# A minibinder against wheat glutathione S-transferase 2

The starting design is a 92-residue helical minibinder that lays its second and third helices against the C-terminal domain of glutathione S-transferase 2 from Triticum aestivum.

Target sequence: GIEELAMVDVWTEVEAQQYYPAISPVVFECIIIPFIIPGGGAAPNQTVVDESLERLRGVLGIYEARLEKSRYLAGDSISFADLNHIPFTFYFMTTPYAKVFDEYPKVKAWWEMLMARPAVQRVCKHMPTEF

Starting design: ERLLRILSRSGDDEDDIDDIAEFVMPLWAEFVRRATRRVKREVDEIQRRAASSGSDDSDDEVEILRAIRRLRSSFEAYHQLFKILLRRLLSS

Predicted starting complex, target first:
């Protein structure tokens, strides 16, 4: 119904405006930038990483509270509001900072539930681990 | 055509979500990969020119940082585009 679509829109926007800006600089500094600049001279900018992780912890706290009340972000059924998180979270989990999710048990369980879906597993086979 | 095939399906909402994910997410991954590789090639060219001139130029460093910023902007644009596409598929 309209209420379910509105919740999908809300949580899709939360991902775009809050989650993505918090998690993507960590992925960029730890994964993307080292691939682009050969020779390894670009160690991660730790100030950017630390600031981004602080922001991410704030966002994950909001997600934790939501997921205490709802099976998926937008309700009881999986939606694209959940799926939009997969690309950057997949790569974030390969960084040394993946353990941040251990601080948020409901968020971690939500991620594990998404990754357990056969369709998501098939998608992740196409996610490049080498650029 | 693949989008039209998905839109012509009617049935279980959970099956539709999985089908849409399998359609949309590989497109996302491919755009990210291509944009990243394009910027990698651009940076390699800049570094090749700098090595030929025998010294690093501060203009070259600025050019590399601009290329990385364009990549971040591309990721943001692709994120917004696929959000719009996903919303349209859910509402049709």
């Amino acid at each position: 119904g309209i209420e379910e679509l509105a919740m999908v829109d809300v949580w899709t926007e939360v991902e775009a405006q809050q989650y993505y800006p918090a998690i993507s600089p960590v992925v960029f500094e730890c994964i993307i930038i080292p691939f682009i600049i050969p020779g390894g001279g670009a160690a991660p900018n730790q100030t950017v990483v630390d600031e981004s992780l602080e922001r991410l912890r704030g966002v994950l706290g909001i997600y934790e509270a939501r997921l205490e009340k709802s099976r998926y972000l937008a309700g009881d059924s999986i939606s694209f509001a959940d799926l939009n998180h997969i690309p950057f979270t997949f790569y974030f989990m390969t960084t040394p900072y993946a353990k941040v999710f251990d601080e948020y048990p409901k968020v971690k369980a939500w991620w594990e539930m998404l990754m357990a879906r056969p369709a998501v597993q098939r998608v992740c086979k196409h996610m490049p681990t080498e650029f | 055509e693949r989008l039209l095939r998905i839109l012509s399906r009617s049935g279980d909402d959970e099956d539709d979500i999985d089908d849409i994910a399998e359609f949309v997410m590989p497109l996302w991954a491919e755009f990210v990969r291509r944009a990243t590789r394009r910027v990698k090639r651009e940076v390699d060219e800049i570094q090749r020119r700098a090595a030929s001139s025998g010294s690093d130029d501060s203009d070259d460093e600025v050019e590399i940082l601009r290329a990385i910023r364009r990549l971040r902007s591309s990721f943001e644009a692709y994120h917004q585009l696929f959000k719009i596409l996903l919303r349209r598929l859910l509402s049709s």

On helix 2, E14 and D18 pair with target R117, E22 pairs with target R122, and W28 rests against target P87 and F88. On helix 3, F75 meets target F28 and F88, H79 hydrogen-bonds to target E15, and R87 pairs with target D9. Residues belong to the binder unless marked as the target's.

All structures and binding effects here are computed estimates, not measurements. Each step makes substitutions in the working design, the best so far, and is compared with it.

## Step 1: I to F at position 6, F to H at position 75

The binder bearing F6 and H75 is predicted to stick to the target about as well as the working design. Position 6, on helix 1, makes no lasting contact either way. H75 keeps target F28 and trades target F88 for I32, so a smaller, more polar ring seems tolerable. Neither substitution is kept.

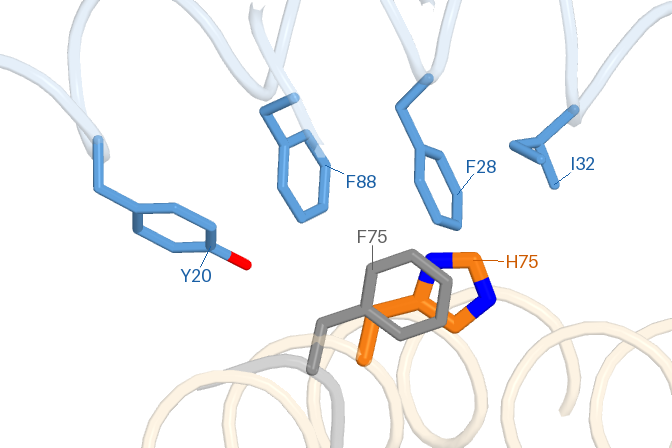
F to H at position 75 near target Y20, F28, I32 and F88, with the old side chain gray, the new one orange and target residues blue. Each close-up shows one of several predicted models, with close polar atoms joined by dashes; the description keeps to bonds found in a majority of the models.

## Step 2: D to E at position 18, R to A at position 33, L to F at position 90

For this trio, the computed verdict is neutral for binding. E18 preserves the salt bridge to target R117. A33 nearly loses target P128, while the larger F90 adds target L5 to its contact with target F80. Gains and losses may cancel, and none is kept.

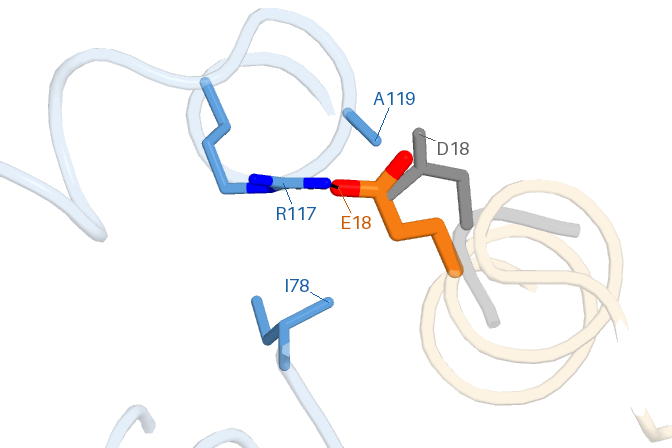
D to E at position 18, with target I78, R117 and A119.

## Step 3: R to S at position 37, H to E at position 79, L to A at position 90

This variant is predicted to engage the target less strongly than the working design, and is dropped. Its placement is too uncertain to read new contacts. Previously, R37 grazed target E130 and F131, H79 bonded to target E15, and L90 touched target F80. A carboxylate at 79 could repel target E15, but the three effects cannot be separated.

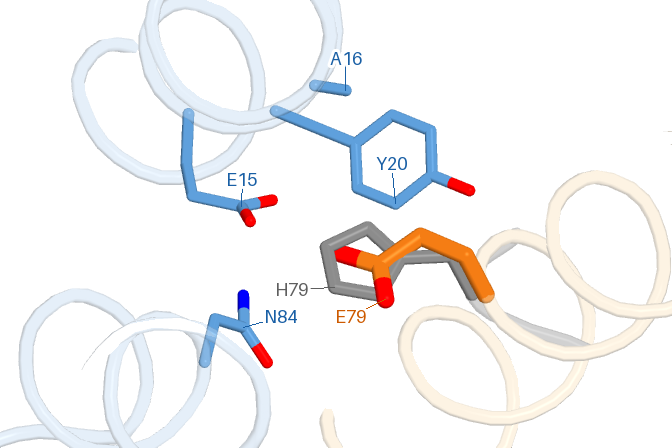
H to E at position 79, with target E15, A16, Y20 and N84.

## Step 4: V to M at position 24

The predicted effect of V to M at position 24 is neutral. Neither side chain makes steady contact from this spot on helix 2, which probably explains the indifference. V24 stays.

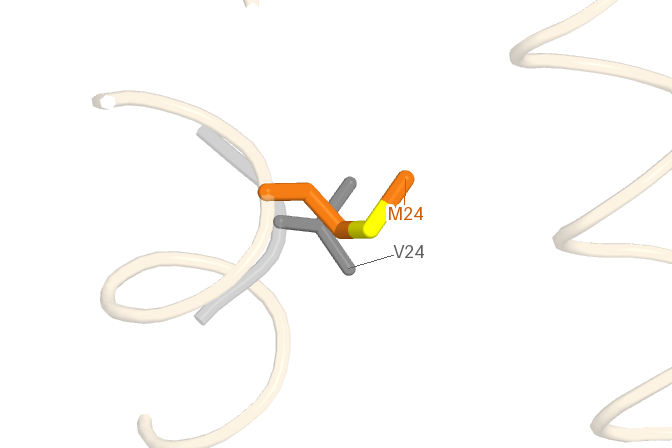
V to M at position 24, with no target residue near enough to draw.

## Step 5: V to F at position 32

As for V to F at position 32, the modelled binder ends up binding about as well as before. V32 has no steady partner, whereas the ring reaches target I32, Y91 and F131. The added hydrophobic contact brings no clear benefit, and the salt bridge from R72 to target E29 disappears. V32 stays.

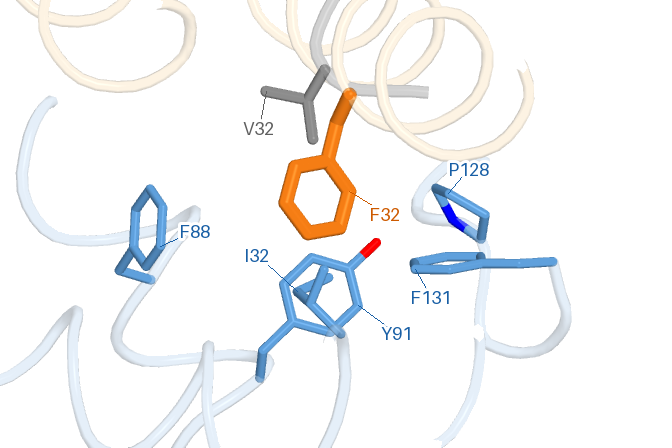
V to F at position 32, with target I32, F88, Y91, P128 and F131.

## Step 6: I to V at position 20, L to R at position 86

The binder with V20 and R86 is expected to bind about as avidly as the working design. V20 retains target F80 and adds target L83. R86 exchanges hydrophobic contact with target F80 for a salt bridge to target D9, perhaps an even trade. The pair is not adopted.

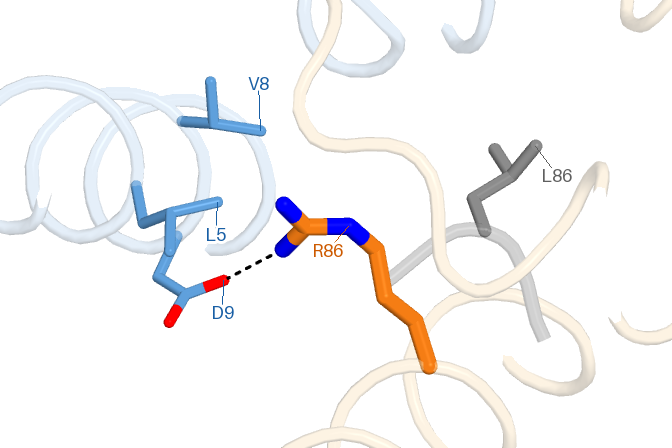
L to R at position 86, with target L5, V8 and D9 and the old binder laid onto the new pose.

## Step 7: S to A at position 58, E to A at position 76, Q to R at position 80

With these substitutions, the binder is predicted to stick as well as the working design. All lie on helix 3. Positions 58 and 80 have no steady partner before or after, and A76, like E76, only brushes target Y20. Little changes at the interface, and none is kept.

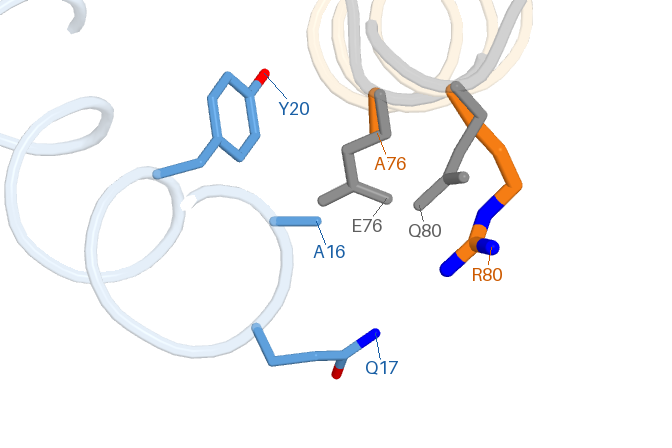
E to A at position 76 and Q to R at position 80, with target A16, Q17 and Y20.

## Step 8: I to M at position 68, E to W at position 76

The computed verdict on this pair is neutral for binding. M68 keeps target I33 and shifts from target I37 to I36. W76 lies against target Y20, while L71 loses target F28. Extra bulk beside the tyrosine shows no net benefit here, and the working design is unchanged.

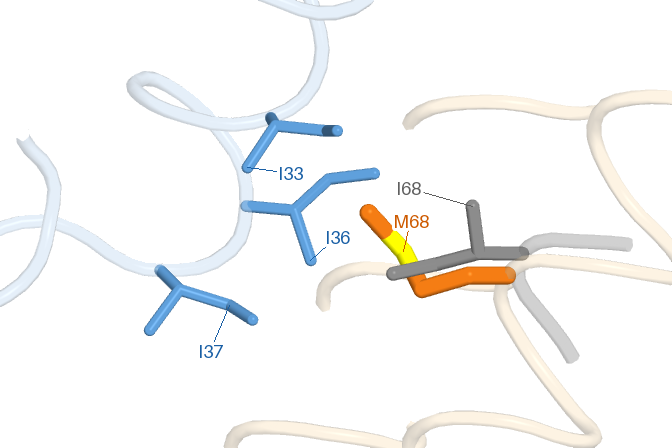
I to M at position 68, with target I33, I36 and I37.

## Step 9: I to V at position 20, E to D at position 76

The V20 and D76 variant is predicted to engage the target more strongly, and becomes the working design. V20 loses steady contact with target F80. Where E76 only grazed target Y20, D76 hydrogen-bonds to it, including through the backbone. F75 also gains a backbone bond to that tyrosine, and R72 leaves target E29 to bond with target S24. The shorter acid plausibly lets this polar network form, though it is not tested alone.

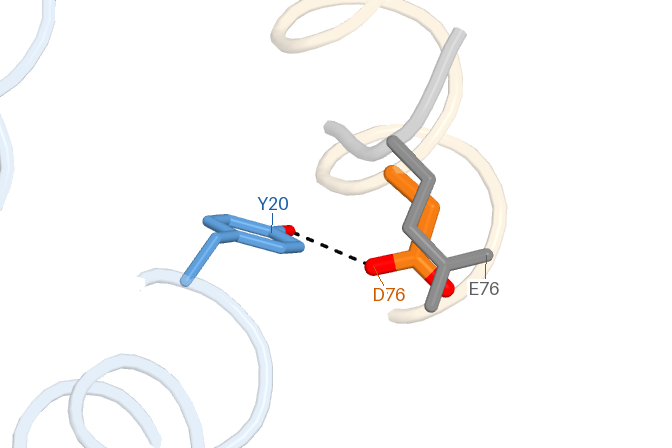
E to D at position 76, with target Y20.

## Step 10: V to F at position 32

On the updated design, the predicted effect of V to F at position 32 is neutral. The ring again reaches target I32, Y91 and F131, where valine has no steady contact, while R72 sits less snugly against target S24. V32 is retained.

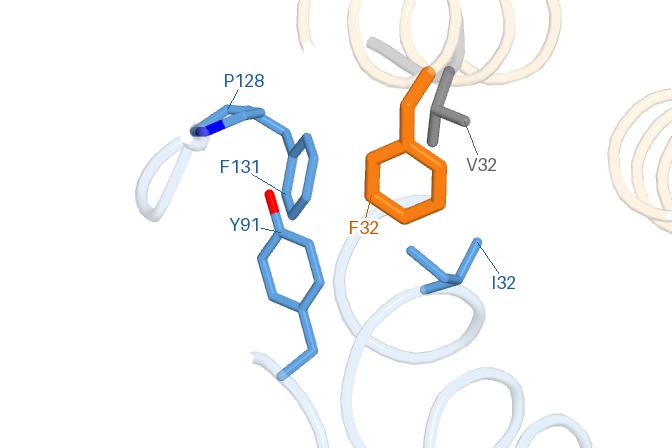
V to F at position 32, with target I32, Y91, P128 and F131.

## Step 11: M to L at position 25, V to T at position 39, V to I at position 43

As for these helix 2 substitutions, the binder ends up with better predicted binding, and all three are carried forward. L25 keeps target I86 and V123 and swaps target L83 for P87. T39 largely withdraws from target I36, which I43 still touches and L71 now reaches. R72 gains a hydrogen bond to target Y20. Branched leucine may fit its hydrophobic patch better, but the credit belongs to the group.

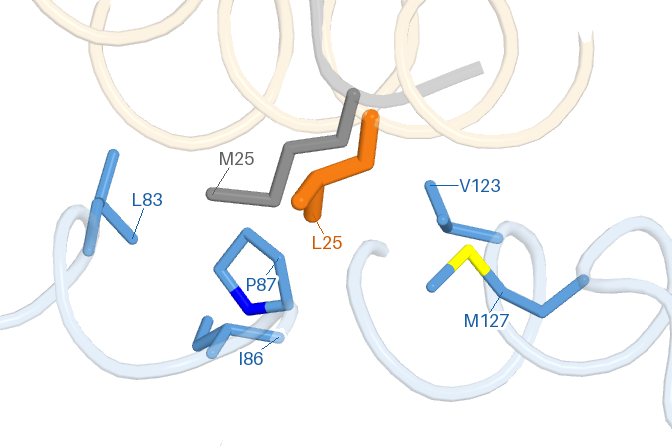
M to L at position 25, with target L83, I86, P87, V123 and M127.

## Step 12: K to R at position 83

The binder with K to R at position 83 should, by prediction, bind more avidly, and becomes the working design. Arginine preserves lysine's salt bridge to target E15 and contact with target N84, and adds target A16. Nearby, H79 gains target P87 and a hydrogen bond to the backbone of target N84. The broad guanidinium group may help seat this stretch of helix 3.

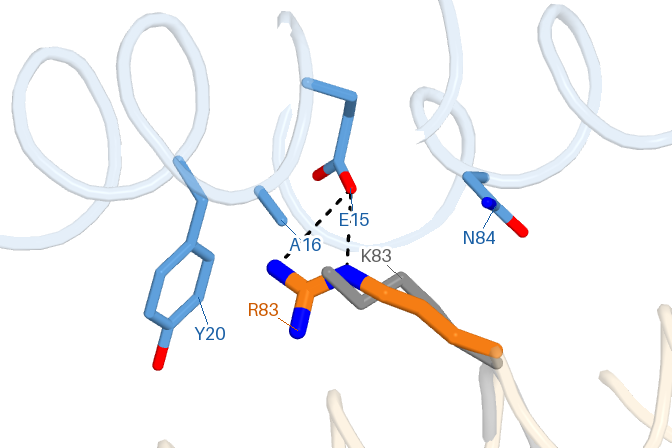
K to R at position 83, with target E15, A16, Y20 and N84.

## Step 13: W to F at position 28

The binder bearing W to F at position 28 is predicted to stick less well than the working design. Tryptophan spans target P87, F88, Y91 and M127; phenylalanine here reaches only the first two, and H79 loses its bond to target N84. The smaller ring probably fills this hydrophobic site less fully. W28 stays.

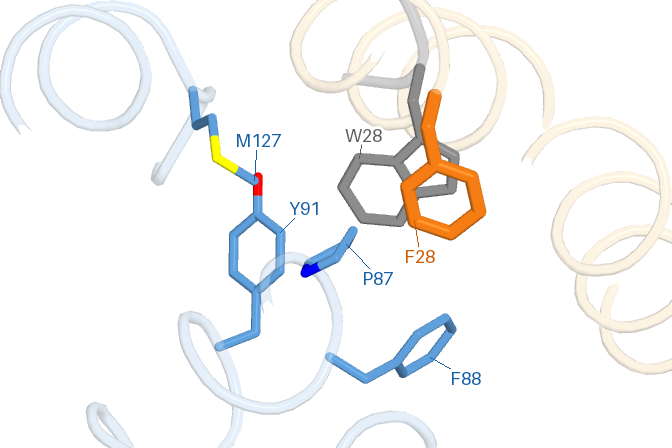
W to F at position 28, with target P87, F88, Y91 and M127.

## Step 14: V to F at position 32, S to H at position 91

The computed verdict on this pair is destabilizing for binding, and it is dropped. Position 91, in the terminal loop, goes from skimming target F80 to skimming target L5 and V8. V32 only grazes target F131, but F32 turns onto target F88, and W28 loses target F88, Y91 and M127. The two rings may be competing for room.

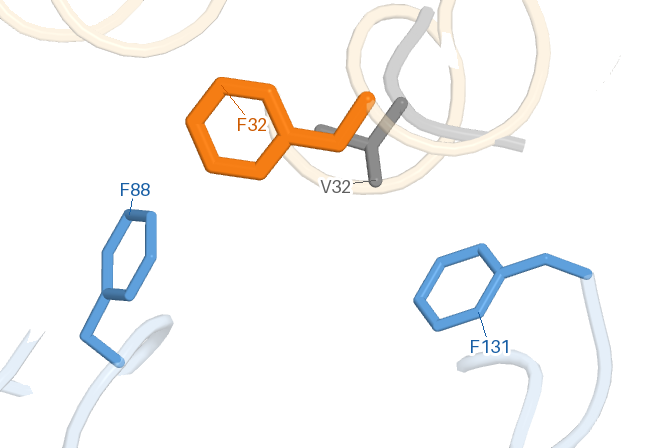
V to F at position 32, with target F88 and F131.

## Step 15: W to F at position 28, T to N at position 36

This variant is predicted to engage the target far less strongly, and is discarded. The new F28 keeps all of tryptophan's partners this time, so its contacts do not explain the loss. N36 retains target F35 and F131 but loses target I32, and hydrogen bonds from R72 and D76 to target Y20 are lost. Since the drop exceeds that of step 13, a polar amide probably suits this hydrophobic patch poorly.

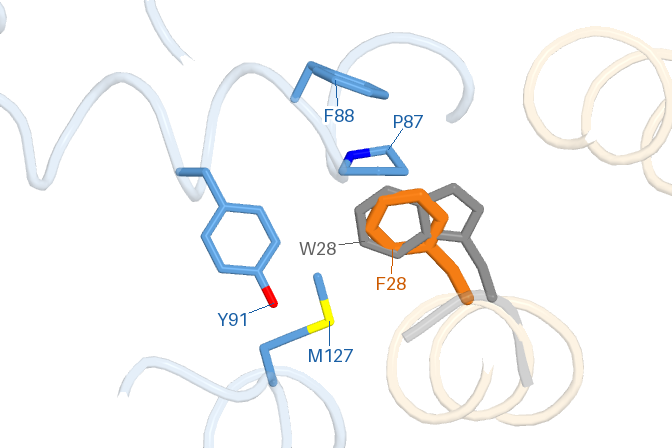
W to F at position 28, with target P87, F88, Y91 and M127.

## Step 16: V to F at position 32

On this working design, the predicted effect of V to F at position 32 is negative. Valine's light touch on target F131 gives way to ring contact with target F88, and W28 loses target Y91 and M127. This substitution alone therefore suffices for a loss like that of step 14. It was neutral earlier, so the interface as it now sits may have less room for it. V32 stays.

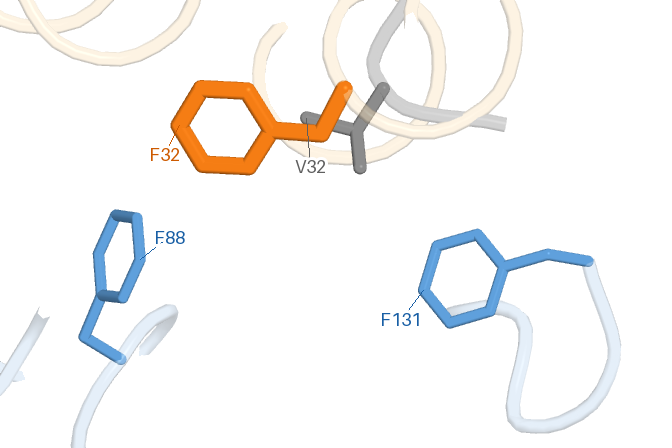
V to F at position 32, with target F88 and F131.

## Step 17: A to R at position 29, V to F at position 32, L to K at position 86

As for this trio, the binder ends up with far worse predicted binding, and none is kept. A29 touches only target M127; R29 adds target H126, P128 and a hydrogen bond to the backbone of target V123. F32 spreads over target I32, Y91, P128 and F131, while R37 loses target F131. K86 keeps target F80 but gives up target L83 and N84. Crowding on helix 2 and lost hydrophobic contact at 86 could both contribute.

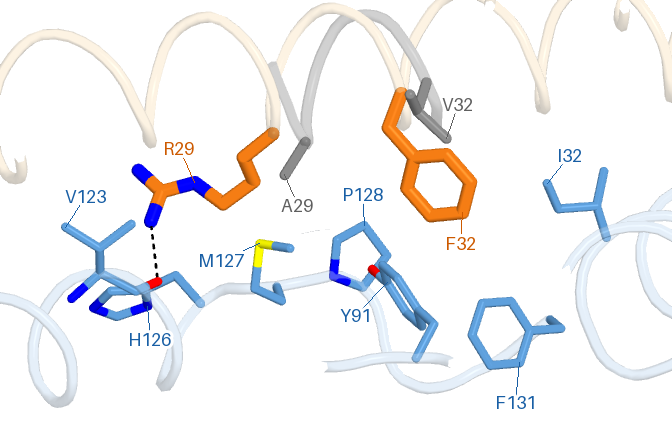
A to R at position 29 and V to F at position 32, with target I32, Y91, V123, H126, M127, P128 and F131.

## Step 18: P to N at position 26, I to V at position 68, D to A at position 76

The binder with N26, V68 and A76 is expected to bind less avidly, and is not adopted. N26 loosens proline's contact with target V123, while V68 keeps target F28 and I33. A76 retains only the backbone bond to target Y20, and R72 loses its bonds to target Y20 and S24. Erosion of that network is a plausible cause, though no substitution is isolated.

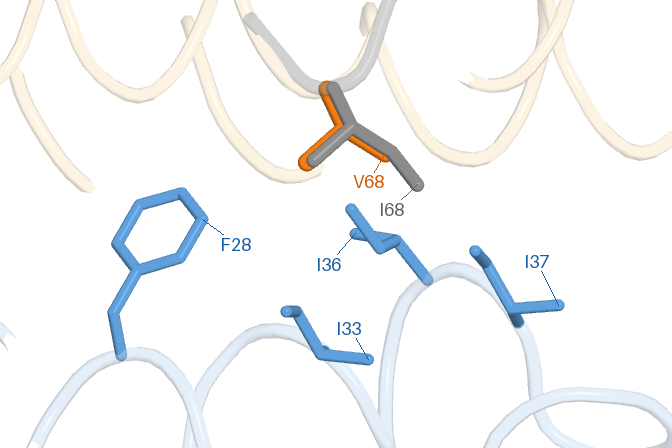
I to V at position 68, with target F28, I33, I36 and I37.

## The final design

The best design overall comes from step 12. It carries V20, L25, T39, I43, D76 and R83, has a confidently modelled interface, and is predicted to bind far better than the start.

Final design: ERLLRILSRSGDDEDDIDDVAEFVLPLWAEFVRRATRRTKREIDEIQRRAASSGSDDSDDEVEILRAIRRLRSSFDAYHQLFRILLRRLLSS

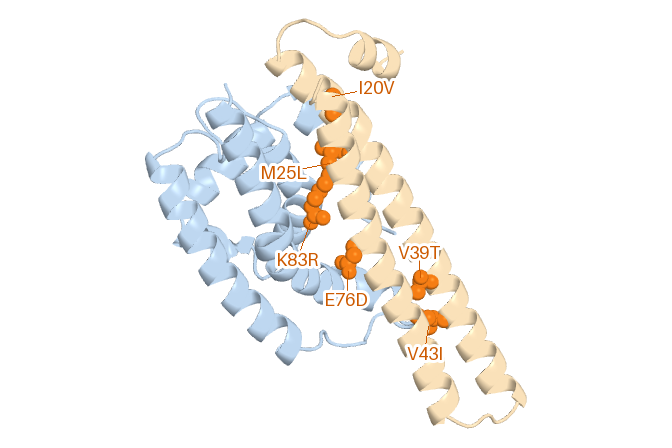
The final complex, with the target pale blue, the binder pale orange and side chains that differ from the start as orange spheres.

## What this target wants

The predictions favor a hydrophobic center built on tryptophan at 28, covering target P87, F88, Y91 and M127. Beside it, the best design has leucine at 25 and small residues at 29 and 32. T36, I43, I68, L71 and F75 cover the nonpolar surface running from target F28 to I37, and L86 and L90 cover target F80.

Around that center, the predictions favor matched polar groups: aspartate at 76 and arginine at 72 for target Y20 and S24, and histidine at 79 and arginine at 83 for target E15 and N84. Acids at 14, 18 and 22 face target R117 and R122, and R87 faces target D9.

They disfavor phenylalanine at 28 and, in the final interface, at 32. Asparagine at 36, glutamate at 79, arginine at 29, lysine at 86 and alanine in place of D76 also warrant caution, though each appears only alongside other substitutions. More contact does not by itself improve predicted binding, especially when a large side chain displaces a well-placed neighbor.